The target is an XRE family transcriptional regulator from Alphaproteobacteria, possibly just one domain of it. Its binding site is almost entirely helical and mixes aromatic and aliphatic side chains with charged ones, many of them basic.

Target sequence: MADRDRWIIHIKELRARHGVSLLEAERIALSDPHWRRWVERQINTDERCRKFARTHMAANRQASLIYKDGGVLKVR

Starting minibinder, 92 residues: MRFVIRLEYEDAEGKESTLAFLLKVPSEKEAKEIAEKAKKAASSVEVSIKPAEEASPEEEKLIKSSRKFLAAYGGSKALDKVLDIIVKYIDV

Co-folded model of the target and the binder:
């Protein structure tokens, strides 16, 4: 229930601790299996999150954190 | 002090979209400096900021829905630059 609020706070904390960009902070966060599963659920079930994931893939190409596999969006 | 920052931008499908966040900063002067920095970083993103006490019901709904935003996935490179500037100030 509070995962959504924890995600933004977690990304903020990772950026501060590591001195990295948002994309790199998200890559670090997604090394955690809990956050990977949560993000995969969001990008496949929430329309706004799905649009953000598609935008991310189009903008980042090979550097994308997200890919499509058989119609399902997945975290690398 | 808490402020509402409102970001208006064109999404990847060419449609107008809006995000809003609560920011916690020491003063109104610093809040305005953050907003000006964001405007300079991405002129294609319309940035406005005001005290949290002046938030409209619509803005409160925007803040709530903007929490569904999963970080810098959400838009253009311009939006990503703005988010990089403001994220350390985002409050819940």
């Amino acid at each position: 229930m509070a995962d959504r609020d924890r995600w933004i706070i977690h990304i903020k904390e990772l950026r501060a601790r590591h001195g990295v960009s948002l994309l790199e902070a998200e890559r670090i966060a997604l090394s955690d299996p809990h956050w990977r599963r949560w993000v995969e659920r969001q990008i496949n079930t929430d329309e706004r999150c799905r649009k953000f994931a598609r935008t991310h893939m189009a903008a980042n190409r090979q550097a994308s954190l997200i890919y499509k596999d058989g119609g399902v969006l997945k975290v690398r | 002090m808490r402020f509402v920052i409102r970001l208006e931008y064109e999404d990847a499908e060419g449609k107008e979209s809006t995000l809003a966040f609560l920011l916690k900063v020491p003063s109104e002067k610093e809040a305005k400096e953050i907003a000006e920095k964001a405007k300079k970083a991405a002129s294609s993103v319309e940035v406005s900021i005001k005290p949290a006490e002046e938030a409209s019901p619509e803005e409160e709904k925007l803040i709530k829905s903007s929490r569904k935003f999963l970080a810098a996935y959400g838009g253009s490179k311009a939006l990503d630059k703005v988010l990089d500037i403001i994220v350390k100030y985002i409050d819940v």

All structures and changes in binding described here were computed, and none was measured.

At the start, the binder's helix 2 and the following loop lay against target R4, D5, E26, R48, F52 and H56. Helix 3 and the tail reached target I9, K12, R15 and L22, while the first two strands and their connecting loop met R48, K51 and T55. Each step made one swap in the baseline, meaning the best design up to that point.

## Step 1: D80→Q

Carrying D80→Q, the modelled complex appeared far more stable than the starting one. Neither residue at this helix 3 position held a steady contact with the target, although binder K68 gained contact with target W38 and a hydrogen bond to Q42. Removing a negative charge may have helped indirectly, but the local contacts did not explain the gain. Q80 entered the baseline.

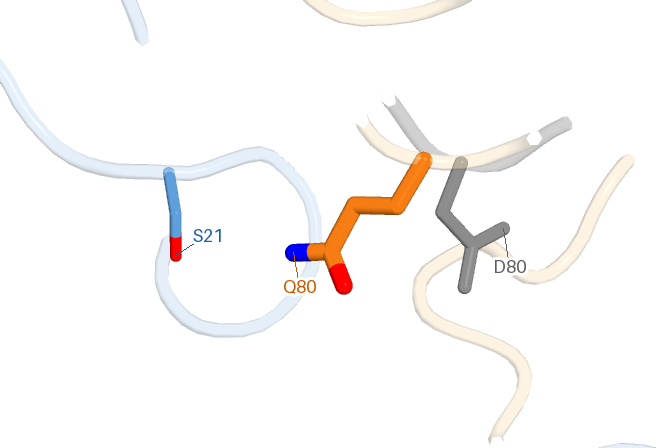
D80→Q near target S21, with the old side chain in gray, the new one in orange and the target in blue. Throughout, dashed lines are the polar contacts of just the one model drawn; the discussion ignores those that don't recur across predictions.

## Step 2: T18→N

The prediction for T18→N was a setback. Both residues made the same backbone hydrogen bond from strand 2 to target R48, but binder K68 lost its hold on target W38 and Q42. Asparagine generally suits a strand less well than β-branched threonine, which may have mattered here. T18 stayed.

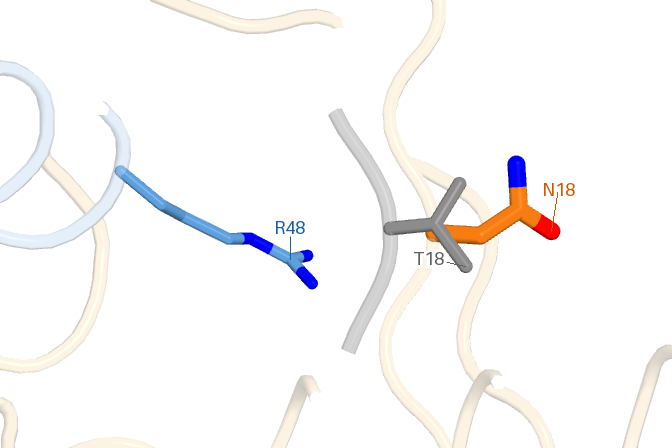
T18→N beside target R48.

## Step 3: K68→R

The K68→R mutant was expected to bind less avidly than the baseline. In helix 2, lysine had touched target W38 and C49, hydrogen-bonded to Q42 and formed a salt bridge with D46. Arginine kept the bridge and the C49 contact, but gave up W38 and Q42 and came close to target R4, where like charges probably repelled. Lysine was retained.

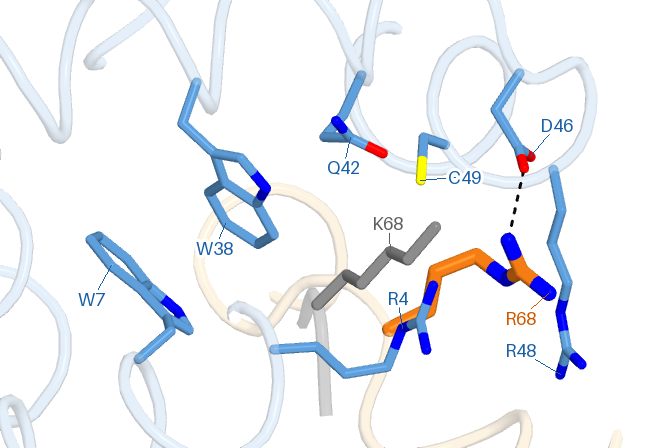
K68→R among target R4, W38, Q42, D46 and C49.

## Step 4: F69→Q

With F69→Q, binding was predicted to be better. The helix 2 phenylalanine had only leaned on target F52. Glutamine kept that contact, and also lay along target R48 and hydrogen-bonded to it, suggesting that a polar tip suited this spot. Nearby, binder A71 took up contacts with target W38 and Q42 as binder K68 loosened its grip on them. Q69 was carried forward.

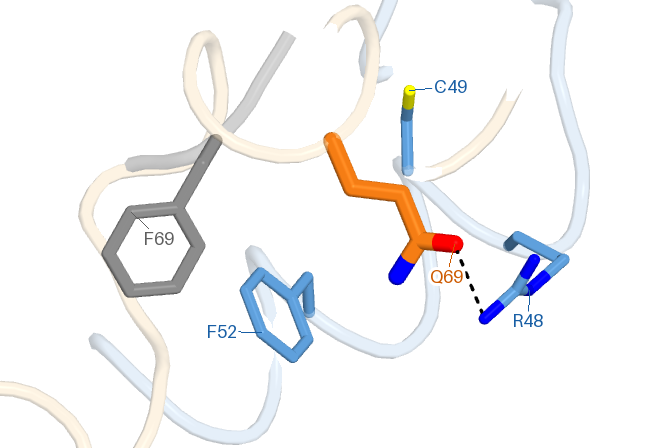
F69→Q with target R48, C49 and F52.

## Step 5: K88→V

With K88→V in helix 3, the computed complex looked far less stable than the baseline. Lysine and valine both only grazed target K12 and R15, so direct contacts did not account for the drop. Valine is a poor helix former and may have disturbed the helix; nearby binder D84 did lose contact with target S21. The swap was dropped.

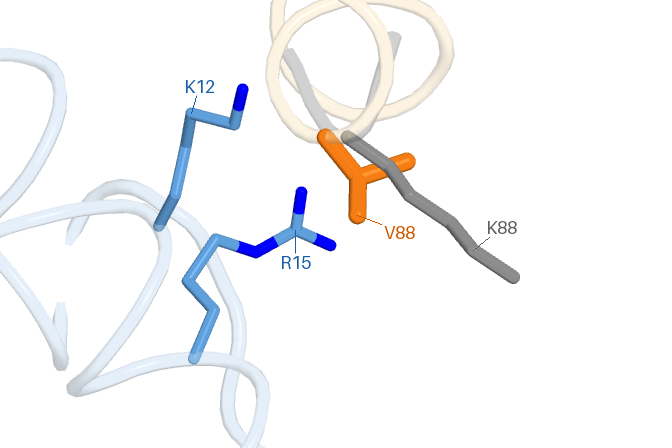
K88→V near target K12 and R15.

## Step 6: A71→G

A71→G came out as a large predicted setback. In the loop after helix 2, alanine had nestled against target W38 and Q42, whereas glycine merely brushed W7 and E26. Deleting the methyl group probably left a gap and made the loop more flexible. The polar links from binder K68 to target D46 and from binder Q69 to target R48 also disappeared. A71 remained.

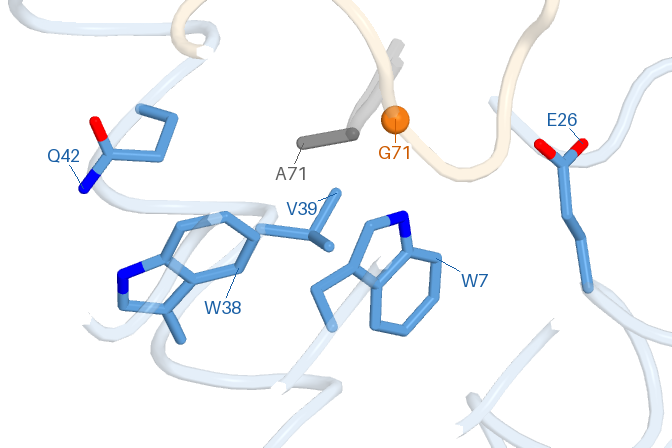
A71→G amid target W7, E26, W38 and Q42.

## Step 7: Q69→W

The Q69→W mutant was predicted to bind less tightly than the baseline. Tryptophan still met target F52 but lost glutamine's contact and hydrogen bond with target R48. Like phenylalanine before it, the aromatic residue engaged F52 alone, which supported the idea that reaching R48 was glutamine's advantage. Q69 was kept.

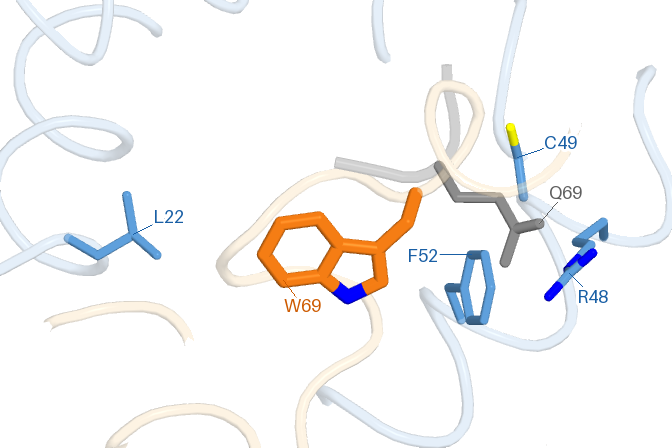
Q69→W alongside target L22, R48, C49 and F52.

## Step 8: K68→L

Once K68→L was made, binding was expected to be poorer. In this baseline, lysine rested against target R4 and Q42 and paired with D46. Leucine touched target R4 and C49, but missed Q42 and had no charge to offer D46. Hydrophobic contact apparently did not make up the difference, and the baseline stood.

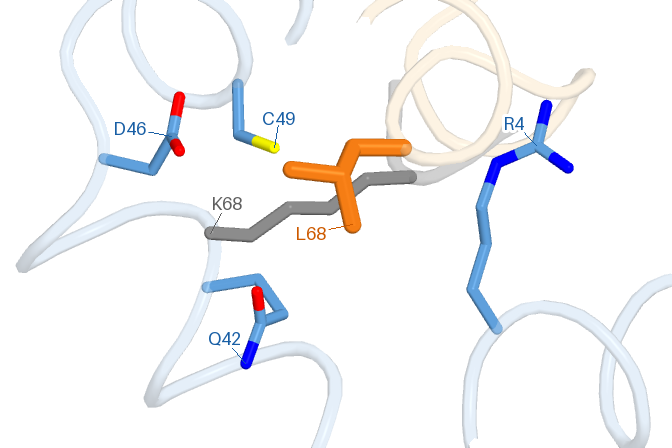
K68→L with target R4, Q42, D46 and C49.

## Step 9: G75→N

Carrying G75→N, the modelled complex appeared much less stable than the baseline. This glycine, in the loop before helix 3, had skimmed target F52, T55 and H56. Asparagine made firmer contact with T55, but binder Y9 and L19 came off target F52, and binder T18 lost its bond to target R48. A side chain here may have wedged the surfaces apart. G75 stayed.

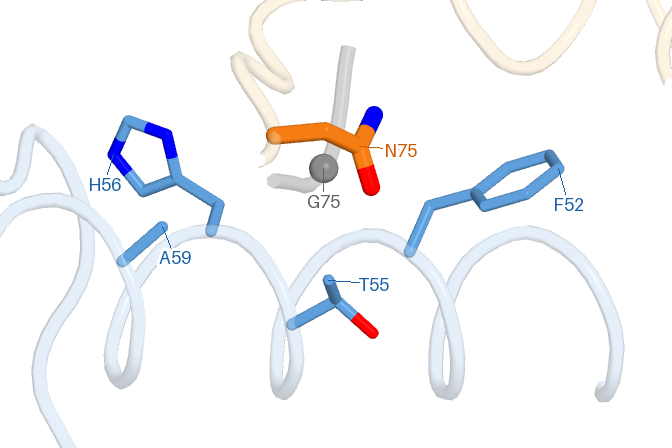
G75→N next to target F52, T55, H56 and A59.

## Step 10: K68→G

The computed verdict on K68→G was a setback. Lysine's contacts with target R4 and Q42 and its salt bridge to D46 gave way to faint contact with R4, W38 and C49. New backbone hydrogen bonds from binder A71 and A72 did not appear to compensate, and glycine may also have weakened helix 2. The swap was discarded.

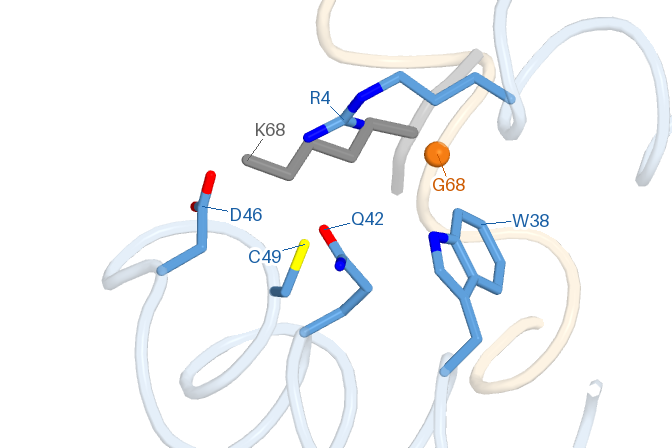
K68→G among target R4, W38, Q42, D46 and C49.

## Step 11: D84→I

The D84→I mutant was expected to bind far less avidly than the baseline. From helix 3, aspartate had made a salt bridge and a backbone hydrogen bond with target R15, touched S21 and L22, and hydrogen-bonded to the L22 backbone. The variant could not be placed reliably on the target, so its contacts were unknown. Loss of the carboxylate's polar interactions was a plausible cause, and D84 was retained.

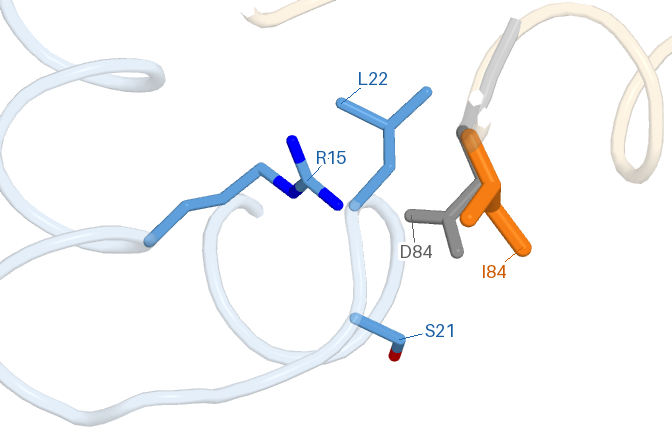
D84→I, overlaid on the baseline pose, with target R15, S21 and L22.

## Step 12: K68→T

With K68→T, predicted binding was poorer. The short threonine reached only target C49, leaving R4, Q42 and D46 behind. Every replacement for this lysine had lost Q42, and arginine had fallen short despite keeping the salt bridge, so lysine's shape probably mattered along with its charge. K68 stayed in place.

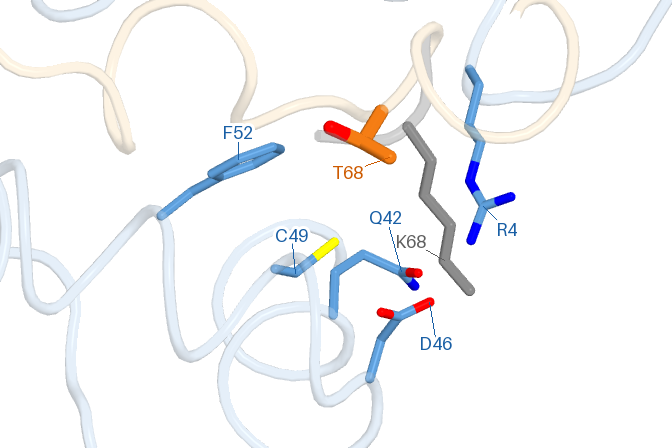
K68→T near target R4, Q42, D46 and C49.

## Step 13: L79→F

Bearing L79→F, the complex was modelled as far less stable than the baseline. Both side chains reached from helix 3 to target F52, so the ring added no new partner. Meanwhile, binder T18 and Q69 lost their hydrogen bonds to target R48, hinting that the extra bulk displaced neighbouring parts of the binder. Leucine was kept.

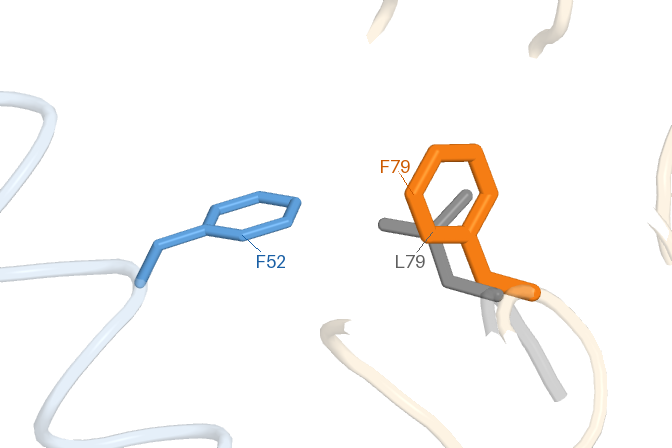
L79→F beside target F52.

## Step 14: K88→D

For K88→D, the prediction was an improvement. Lysine had hovered at the edge of target K12 and R15, both positively charged like itself. Aspartate formed a salt bridge with R15 and a backbone hydrogen bond to K12. Since valine had also removed the positive charge and fared badly, the benefit probably came from supplying a negative one. D88 joined the baseline.

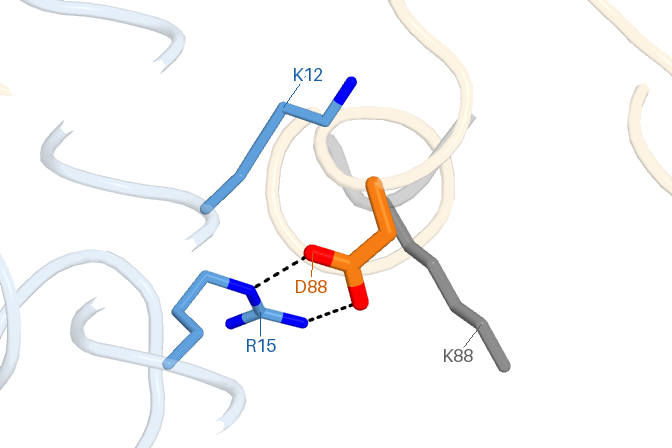
K88→D with target K12 and R15.

## Step 15: G75→W

The G75→W mutant was predicted to bind much more weakly than the baseline. Where glycine had made only glancing contact, tryptophan pressed against target F52, A53 and H56, and binder A72 lost target C49. With both a polar and an aromatic replacement doing badly, the loop seemed to need glycine's small size or its backbone freedom. G75 remained.

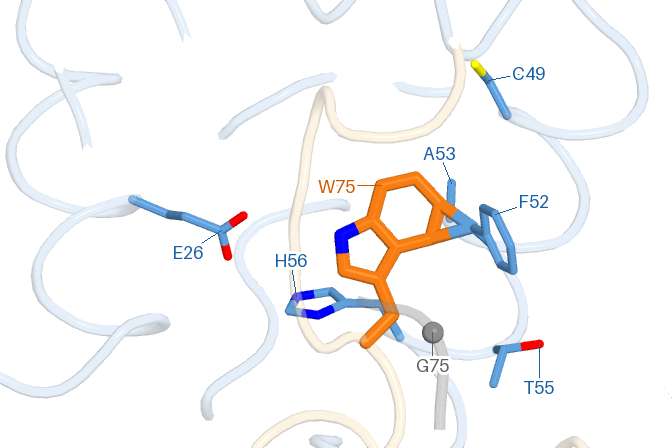
G75→W amid target F52, A53, T55 and H56.

## Step 16: A71→Y

After A71→Y, binding was expected to be far poorer. Tyrosine kept alanine's partners, target W38 and Q42, and spread onto R4, W7, V39, I43 and C49. That wider reach may have reflected crowding, since binder Q69 lost its hydrogen bond to target R48 and binder A72 came away from target C49. The baseline did not change.

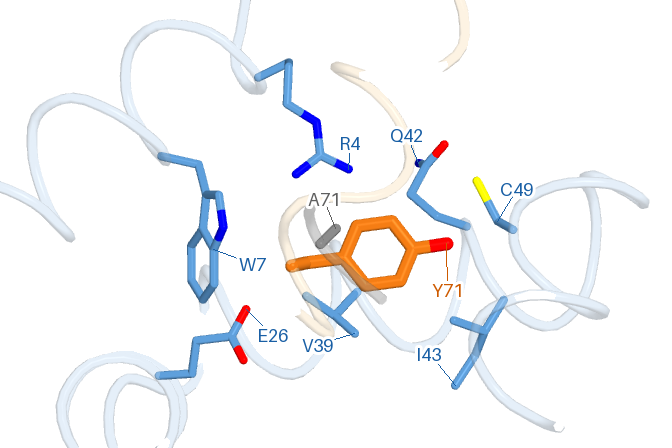
A71→Y among target R4, W7, V39, Q42, I43 and C49.

## Step 17: A72→I

Carrying A72→I, the modelled complex appeared far more stable than the baseline. The loop alanine had sat against target C49 and F52. Isoleucine instead reached target V39, A53, H56 and I66, probably filling a largely hydrophobic recess too deep for a methyl group. The strand region shifted too: binder D11 and A12 gained contact with target T55, while binder Y9 slipped off target F52. I72 was carried forward.

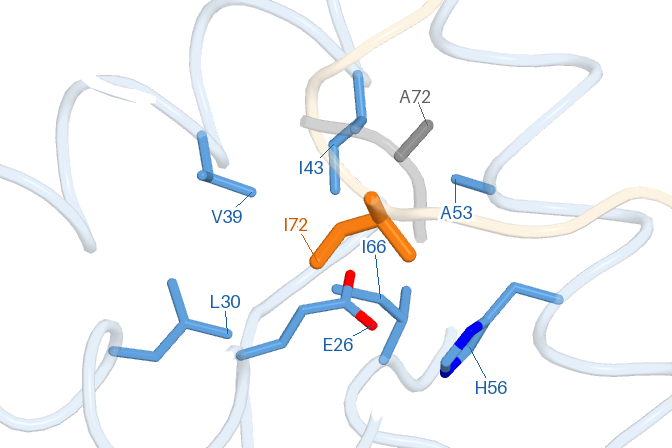
A72→I with target V39, A53, H56 and I66.

## Step 18: Y9→W

Y9→W amounted to a predicted setback. On strand 1, tyrosine now scarcely reached target F52, and tryptophan restored that contact. However, binder D11 and A12 lost target T55, and A12 also lost target A58. The larger ring may have shifted the strands at a net cost, despite some regained polar contacts. Y9 stayed.

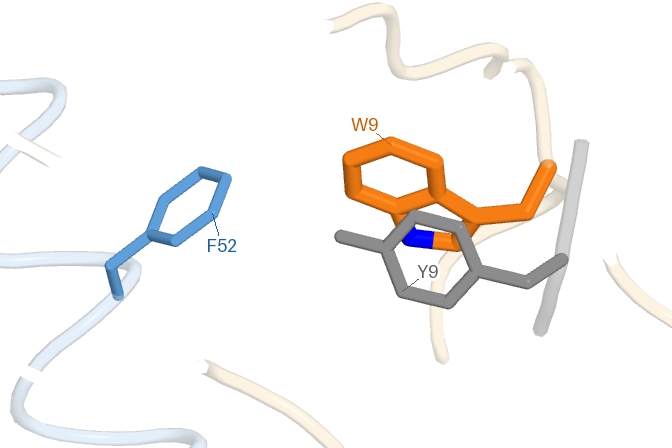
Y9→W next to target F52.

## Step 19: A71→V

The A71→V mutant was expected to bind far less avidly than the baseline. Valine preserved alanine's backbone hydrogen bond to target W7 and its contacts with W38 and Q42, and added V39 and C49. Yet binder D11 and A12 came away from target T55. Taken with glycine and tyrosine, this suggested a space that fitted a methyl group and little more. A71 was kept.

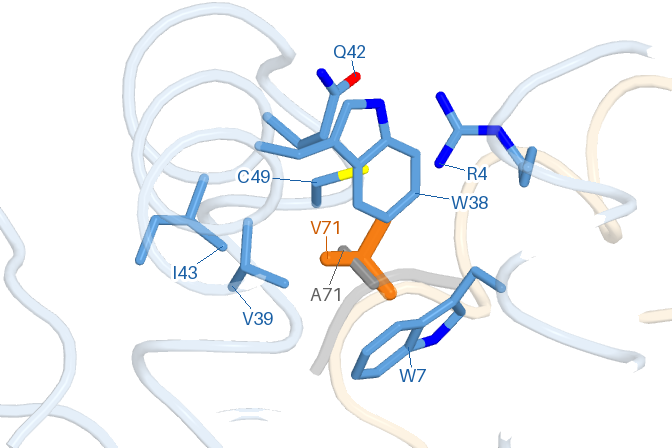
A71→V amid target W7, W38, V39, Q42 and C49.

## What the predictions favored

The best design came from step 17. It combined F69→Q, A72→I, D80→Q and K88→D, and was predicted to bind far better than the start, with a confidently modelled interface.

Final sequence: MRFVIRLEYEDAEGKESTLAFLLKVPSEKEAKEIAEKAKKAASSVEVSIKPAEEASPEEEKLIKSSRKQLAIYGGSKALQKVLDIIVDYIDV

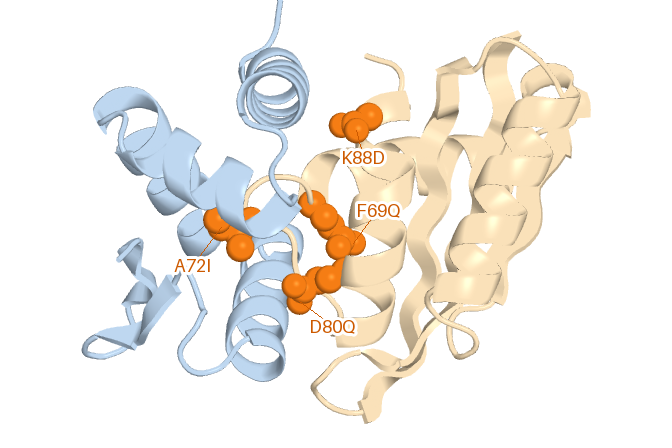
The final complex, with the target in pale blue, the binder in pale orange and side chains that differ from the start as orange spheres.

In the loop after helix 2, the predictions favored a close match of size to space. That meant alanine at binder position 71 against target W38 and Q42, a larger hydrophobe such as isoleucine at 72 toward target V39, A53 and I66, and glycine at 75. Around target F52, they preferred leucine at binder position 79 and glutamine at 69, which also reached target R48. Lysine beat every alternative tried at binder position 68, although its salt bridge to target D46 was absent from the final model.

Along helix 3, the favored binder had aspartates at 84 and 88 facing target R15. It also had glutamine at 80, which hydrogen-bonded to target N60 in the final complex.

The swaps to avoid were any change of size at binder position 71, a side chain at 75, β-branched hydrophobes at 84 or 88, asparagine at 18, and extra aromatic bulk at 9, 69 or 79. Several of these touched more of the target locally and were still predicted to bind worse, so each new contact had to be weighed against what the rest of the interface lost.